# Side-chain replacements in a minibinder against TusB

The binder covered a largely helical surface of TusB, a sulfurtransferase complex subunit from Methylococcales. Aromatic and aliphatic side chains lay there alongside several glutamates, with contributions from neighbouring strands and loops. The starting minibinder had 73 residues and met this surface with three helices. All structures and outcomes described here were computational predictions, and none was tested experimentally.

Target sequence: MGVLHLVSRSPGESLALAQCLERAGASDAVLLLEGGVYAAIKDSVLAPKLAGSMQCVTIHALAPDLRARGIAAEEVIAGVVLIEYEGFVELSILHNPIISWS

Starting binder sequence: SLSFADLDPAGRIIFRVMRRDKKAFKKDLRKVKRELGLDDDDDDDDDDDDDDEEEVLRLFFMFVELVMKKRQQ

Predicted structure:
């Protein structure tokens, strides 16, 4: 049972996502939420690192937070899984522990 | 009654995130209820910013329970 990593800060605000991706393992999942969803946009500074990490971890973004920021699904990096609150609950059931990065 | 202290650490994290977006959370709750055939027992209360913490928490516990039930199907 892998770790669920929560990243709530954008790459412009903190090193949280970069640090998270250095530590995440093969059974882990990453969920981008709140301001962290900006990392999932195709021209994000971390887009190459996210693309590389998808070989080992599943990267998710919380769709309510994308909609709140006016980010269309088409602007999101291919391979990032868009989830609703139901999906967030499902991830929390399937992973232990849950770690927040800020 | 149910309280925030009754949530495990994972539940507390999810609740804090969902509480900040009550409208989207309630929409997802309604969707899960419909998928399970339960939509006749919950008329939408008109959502407003006055929902108290206890009511939102009760709805959150229900949401988690229904998601787990759906997953077992």
């Amino acid at each position: 049972m892998g770790v669920l990593h929560l990243v709530s800060r954008s790459p412009g605000e903190s090193l949280a996502l970069a640090q998270c991706l250095e530590r995440a393992g093969a059974s882990d999942a990453v969920l981008l939420l709140e301001g962290g969803v900006y990392a999932a946009i195709k021209d994000s500074v971390l887009a190459p690192k996210l693309a590389g990490s998808m070989q080992c971890v599943t990267i998710h973004a919380l769709a309510p937070d994308l909609r709140a920021r006016g980010i269309a699904a088409e602007e999101v990096i291919a391979g990032v899984v868009l989830i609703e609150y139901e999906g967030f609950v499902e991830l929390s059931i399937l992973h232990n522990p849950i770690i927040s990065w800020s | 009654s149910l309280s925030f202290a009754d949530l495990d650490p994972a539940g507390r994290i999810i609740f804090r995130v969902m509480r900040r977006d009550k409208k989207a959370f309630k929409k997802d709750l309604r969707k899960v209820k419909r998928e399970l055939g339960l939509d006749d027992d919950d008329d939408d209360d008109d959502d407003d910013d006055d929902d108290d913490e206890e009511e939102v928490l009760r709805l959150f516990f229900m949401f988690v329970e229904l998601v787990m039930k759906k997953r077992q199907q």

## Ala10Ser/Ile14Leu/Phe63Trp

Against the target, Ala10Ser/Ile14Leu/Phe63Trp made for a far worse predicted binder than the starting design. In the binder's first helix, Ala10 had rested on target Ile98 and Ile14 on Phe88, while Phe63 in the third helix had covered target Tyr85, Glu86 and Val89. The new design could not be placed reliably. Tryptophan may have been too bulky, but its effect was not isolated.

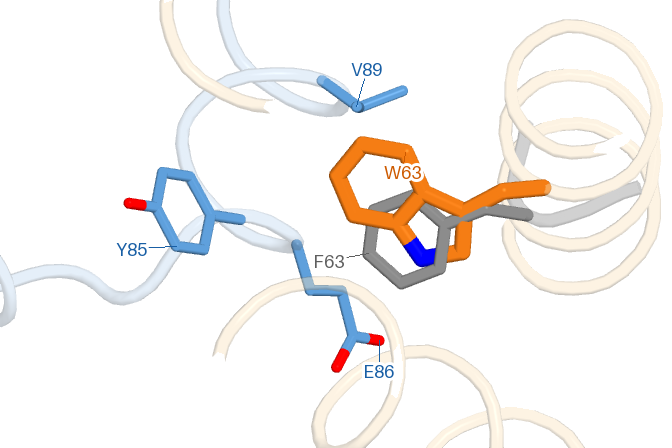
Phe63Trp near target Tyr85, Glu86 and Val89, with the old side chain in gray, the new one in orange and target residues in blue. Each close-up shows one of several predicted models, with close polar atoms joined by dashes; the text follows the consensus of the predictions, so the two can differ.

## Asp21Asn/Val32Leu/Asp46Ile

Relative to the starting design, Asp21Asn/Val32Leu/Asp46Ile was predicted to bind better. Loop residue Asp21 had hydrogen-bonded to target Tyr85, whereas asparagine only grazed Tyr85 and Pro64. Position 32, in the second helix, loosened its contact with target Glu86, and loop position 46 had no lasting contact in either form. Binder Phe25, however, now packed against Tyr85. That contact, or reduced negative charge facing an acidic surface, may have helped. All three replacements were carried forward.

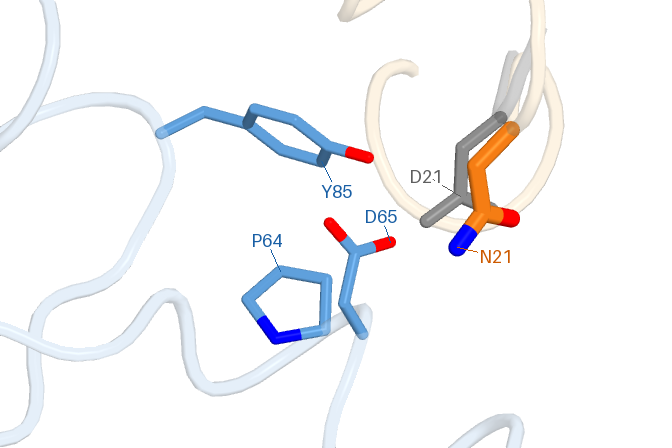
Asp21Asn with target Pro64, Asp65 and Tyr85.

## Ala10Gly

For Ala10Gly, predicted binding was about level with the best design so far. Removing the methyl group left little contact with target Ile98, suggesting that this interaction contributed little. Alanine was retained.

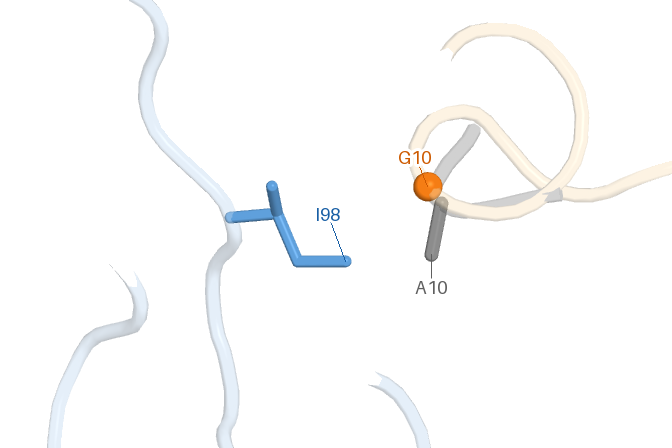
Ala10Gly beside target Ile98.

## Ile13Leu/Phe63His/Val67Ile

The binder carrying Ile13Leu/Phe63His/Val67Ile was predicted to underperform the best design so far. In the first helix, Leu13 packed on target Leu6, Ser8 and Leu33, where isoleucine had made only light contacts. In the third, Ile67 extended its reach to target Glu90 and Ile93. The smaller, more polar His63 kept target Val89 but lost Tyr85 and Glu86, and binder Met18 also left Tyr85. Poorer coverage of that ring may have outweighed the gains, and the design was dropped.

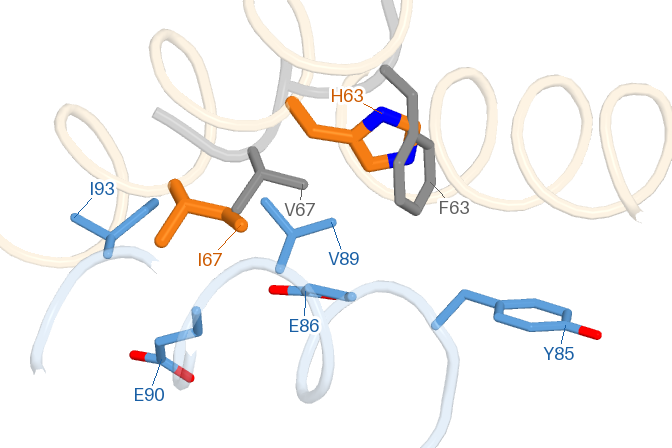
Val67Ile and Phe63His with target Tyr85, Glu86, Val89, Glu90 and Ile93.

## Phe25Tyr

Against the target, Phe25Tyr gave a far worse predicted binder than the best design so far. Phe25, in the second helix, had packed against target Tyr85, and adding a single hydroxyl left no dependable model of the complex. The site may have lacked room or a hydrogen-bond partner for that group. Phenylalanine stayed.

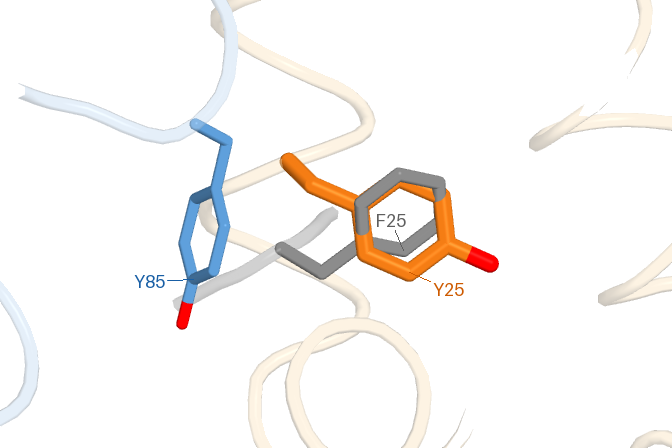
Phe25Tyr beside target Tyr85.

## Ile14Tyr/Arg20Leu/Phe25Tyr

Relative to the best design so far, Ile14Tyr/Arg20Leu/Phe25Tyr was expected to bind far worse. Ile14 had lain against target Phe88 and Val89, and Arg20, in the first helix, had formed a salt bridge with target Glu34 that leucine could not make. No credible arrangement emerged, and the design was discarded. Because Phe25Tyr alone had done similar damage, the other replacements could not be judged.

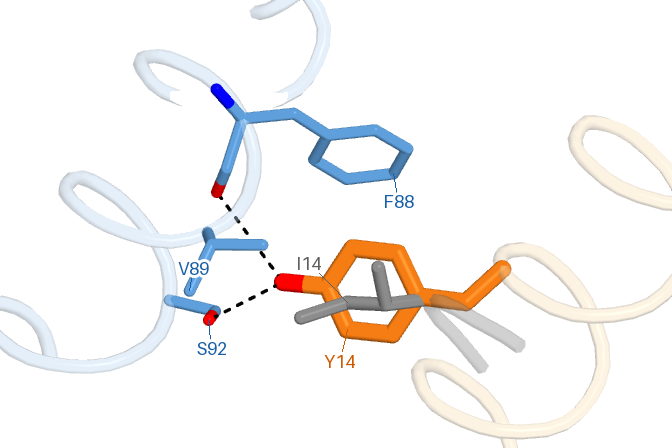
Ile14Tyr with target Phe88, Val89 and Ser92.

## Ile14Thr

For Ile14Thr, computed binding held roughly steady against the best design so far. Threonine, also branched but smaller and more polar, kept the contact with target Phe88 and lost that with Val89. The latter appeared dispensable at this position, although isoleucine was kept.

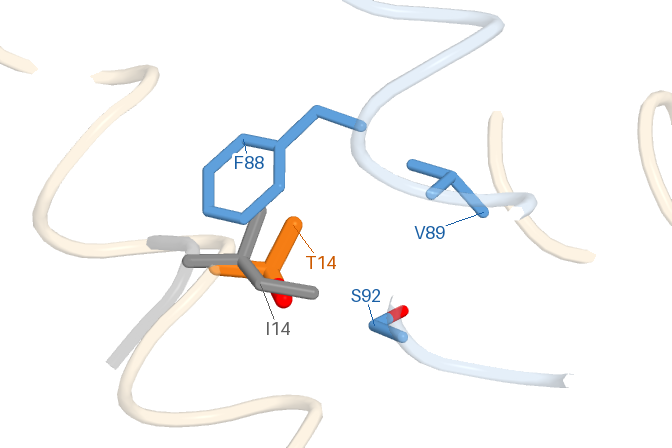
Ile14Thr with target Phe88, Val89 and Ser92.

## Lys70Glu

With Lys70Glu, the binder fell short of the best design so far in predicted binding. Lys70, in the third helix, had formed a salt bridge with target Glu86. Glutamate instead put negative charge near both Glu86 and Glu90, probably turning attraction into repulsion. Lysine was retained.

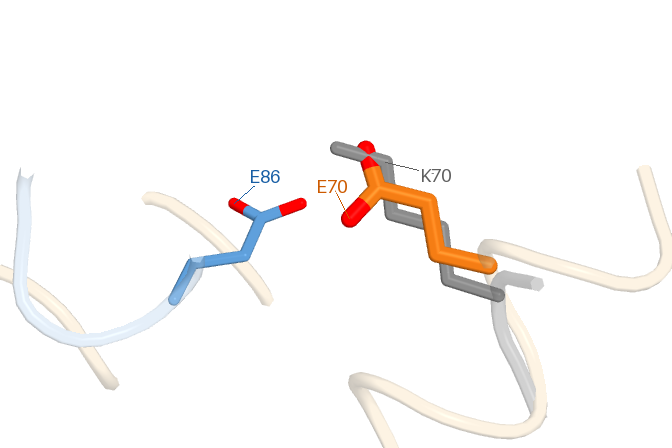
Lys70Glu beside target Glu86.

## Val17Ile/Asn21Met/Ala24Gly

Against the target, Val17Ile/Asn21Met/Ala24Gly made for a far poorer modelled binder than the best design so far. Ile17, in the first helix, kept valine's contacts with target Leu33 and Phe88, Met21 packed on Tyr85, and Gly24 lost alanine's faint contact with Pro64. Elsewhere the packing shifted: binder Phe25 gained target Phe88, but Met18 left Tyr85, and Ile14 and Val64 left Val89. These exchanges did not clearly explain so large a decline, though glycine may have destabilized the second helix. None of the replacements was kept.

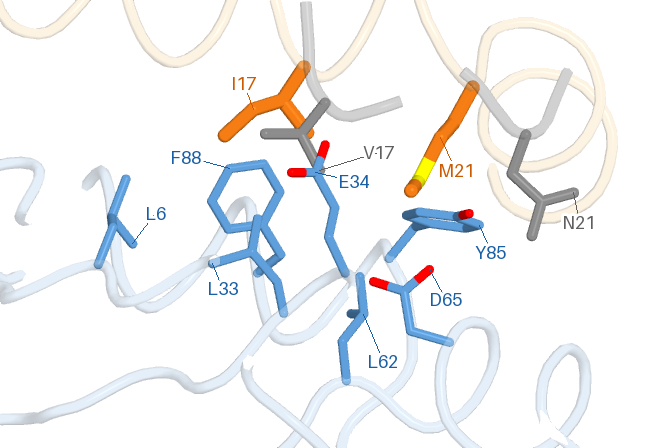
Val17Ile and Asn21Met with target residues including Leu33, Glu34, Tyr85 and Phe88.

## Asp52Gly

Relative to the best design so far, Asp52Gly was predicted to bind better. Neither residue made a persistent target contact from this acidic loop, although binder Arg71 gained packing on target Ile93. The benefit was presumably indirect, perhaps through lower negative charge or greater flexibility ahead of the third helix. The replacement was carried forward.

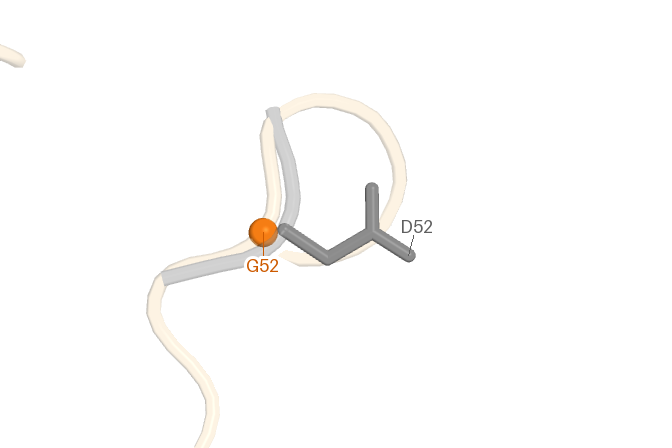
Asp52Gly, with no target residue near enough to be drawn.

## Arg12Gln/Arg20Lys/Val64Leu

For Arg12Gln/Arg20Lys/Val64Leu, predicted binding was higher than for the best design so far. Position 12, in the first helix, remained off the interface. Lys20 preserved the salt bridge to target Glu34 without arginine's additional packing. In the third helix, Val64 had by then no steady contact, and the longer leucine reached target Val89. This hydrophobic contact was a plausible but unseparated source of the gain. All three replacements were adopted.

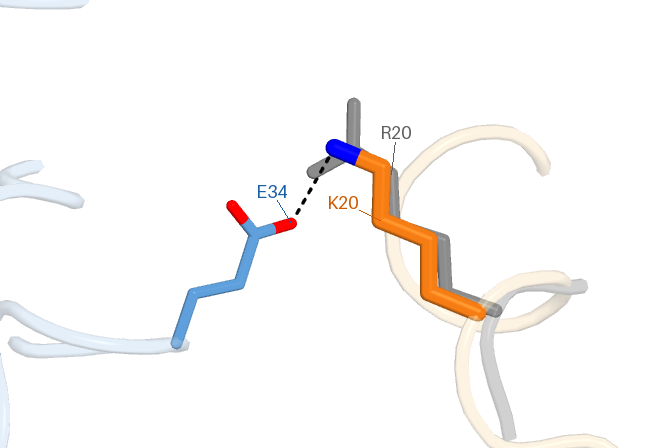
Arg20Lys beside target Glu34.

## Lys20His/Leu64Arg/Val67Asn

The design carrying Lys20His/Leu64Arg/Val67Asn was predicted to trail far behind the best design so far. Histidine, shorter and mostly uncharged, lost the salt bridge to target Glu34. Arg64 and Asn67 still touched target Val89, but brought charged and polar groups to a hydrophobic side chain, and position 67 lost Glu86. Any of these changes could have contributed, and all were rejected.

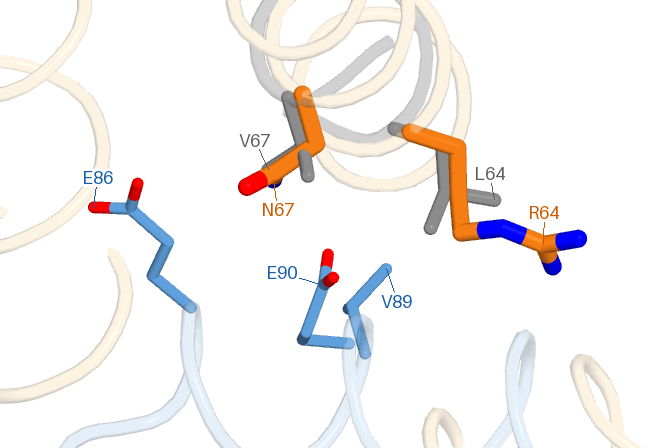
Val67Asn and Leu64Arg with target Glu86, Val89 and Glu90.

## Ile14Leu/Val17Thr/Met68Lys

Against the target, Ile14Leu/Val17Thr/Met68Lys yielded a worse predicted binder than the best design so far. Leu14 kept target Phe88 but lost Val89. Thr17 kept Leu33 and traded Phe88 for a hydrogen bond to Glu34. In the third helix, Lys68 scarcely reached target Ile93, on which methionine had packed. Since Ile14Thr had lost Val89 without evident cost, reduced hydrophobic packing at 17 or 68 seemed the likelier cause. The design was set aside.

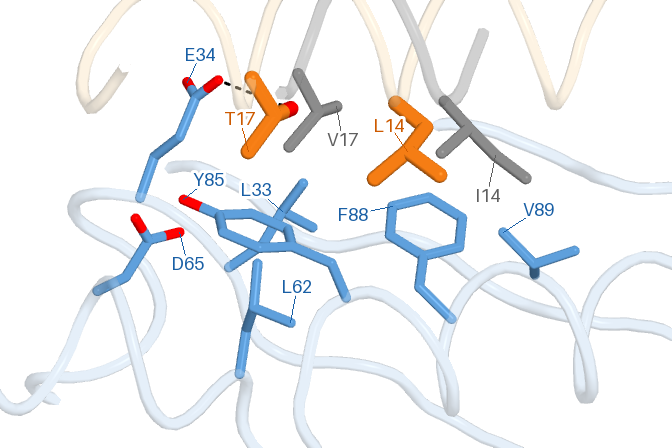
Val17Thr and Ile14Leu with target residues including Leu33, Glu34, Phe88 and Val89.

## Leu32Met

Relative to the best design so far, Leu32Met was expected to bind about equally well. The flexible methionine packed against target Glu86, which leucine had only brushed, but a nonpolar contact with this charged residue apparently added little. Leucine remained.

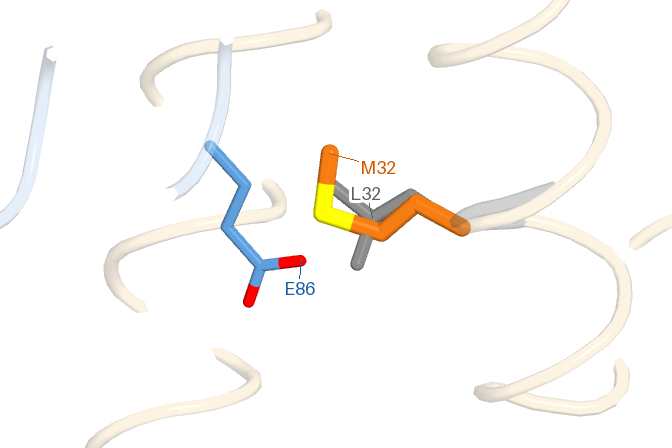
Leu32Met beside target Glu86.

## Val17Trp/Ala24Val/Phe63Arg

For Val17Trp/Ala24Val/Phe63Arg, computed binding was far lower than for the best design so far. The replacements enlarged Val17, which had fitted against target Leu33 and Phe88, and Ala24, which had rested on Pro64. They also substituted a charged chain for the Phe63 ring over target Tyr85, Glu86 and Val89. The complex could not be modelled with confidence, so crowding and lost aromatic packing remained only possible explanations. The design was not pursued.

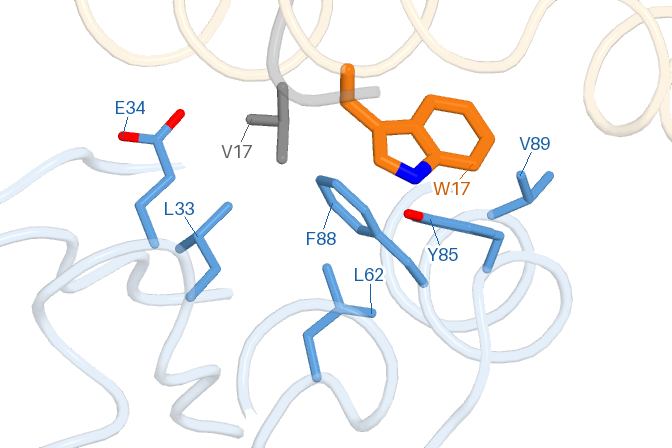
Val17Trp with target residues including Leu33, Tyr85 and Phe88.

## Val17His

The binder carrying Val17His roughly matched the best design so far in predicted binding. Histidine preserved the packing on target Leu33 and Phe88 and added a hydrogen bond to Glu34. That bond may merely have offset the cost of partly burying a polar ring. Valine was retained.

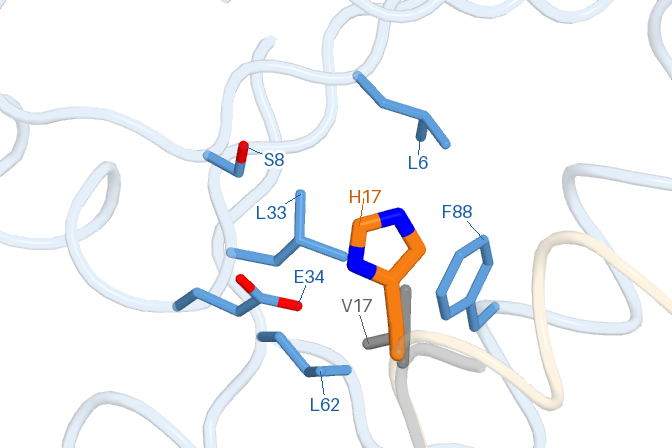
Val17His with target residues including Leu33, Glu34 and Phe88.

## The final design

The best design overall carried Arg12Gln/Arg20Lys/Asp21Asn/Val32Leu/Asp46Ile/Asp52Gly/Val64Leu. It was predicted to bind far better than the starting design, and its interface was modelled with confidence.

Final binder sequence: SLSFADLDPAGQIIFRVMRKNKKAFKKDLRKLKRELGLDDDDDDDIDDDDDGEEEVLRLFFMFLELVMKKRQQ

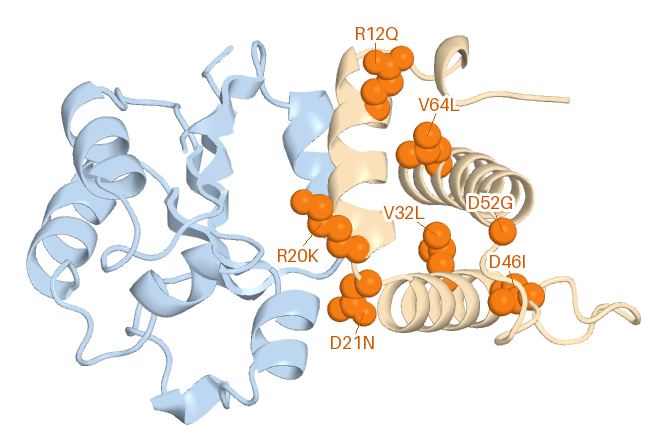
The final complex, with the target in pale blue, the binder in pale orange and side chains that differ from the start as orange spheres.

## What the predictions favored on this surface

The predictions favored hydrophobic coverage of target Tyr85, Phe88, Val89 and Ile93. Binder Met18, Phe25 and Phe63 surrounded Tyr85, and Asp28 hydrogen-bonded to its backbone. Ile14 and Val17 covered Phe88, Leu64 and Val67 joined Phe63 on Val89, and Met68 lay on Ile93. Positive side chains suited the flanking target glutamates, with lysine or arginine at binder position 20 for Glu34 and lysine at 70 for Glu86. Both improvements that removed loop aspartates were also consistent with a preference for less negative charge.

The clearest replacements to avoid were tyrosine at binder position 25 and glutamate at 70, each unfavorable alone. Designs that replaced Phe63, or put polar or charged side chains at 64, 67 or 68, also fared worse, though always alongside other changes. Glycine at 10, threonine at 14, histidine at 17 and methionine at 32 were each tolerated without predicted gain.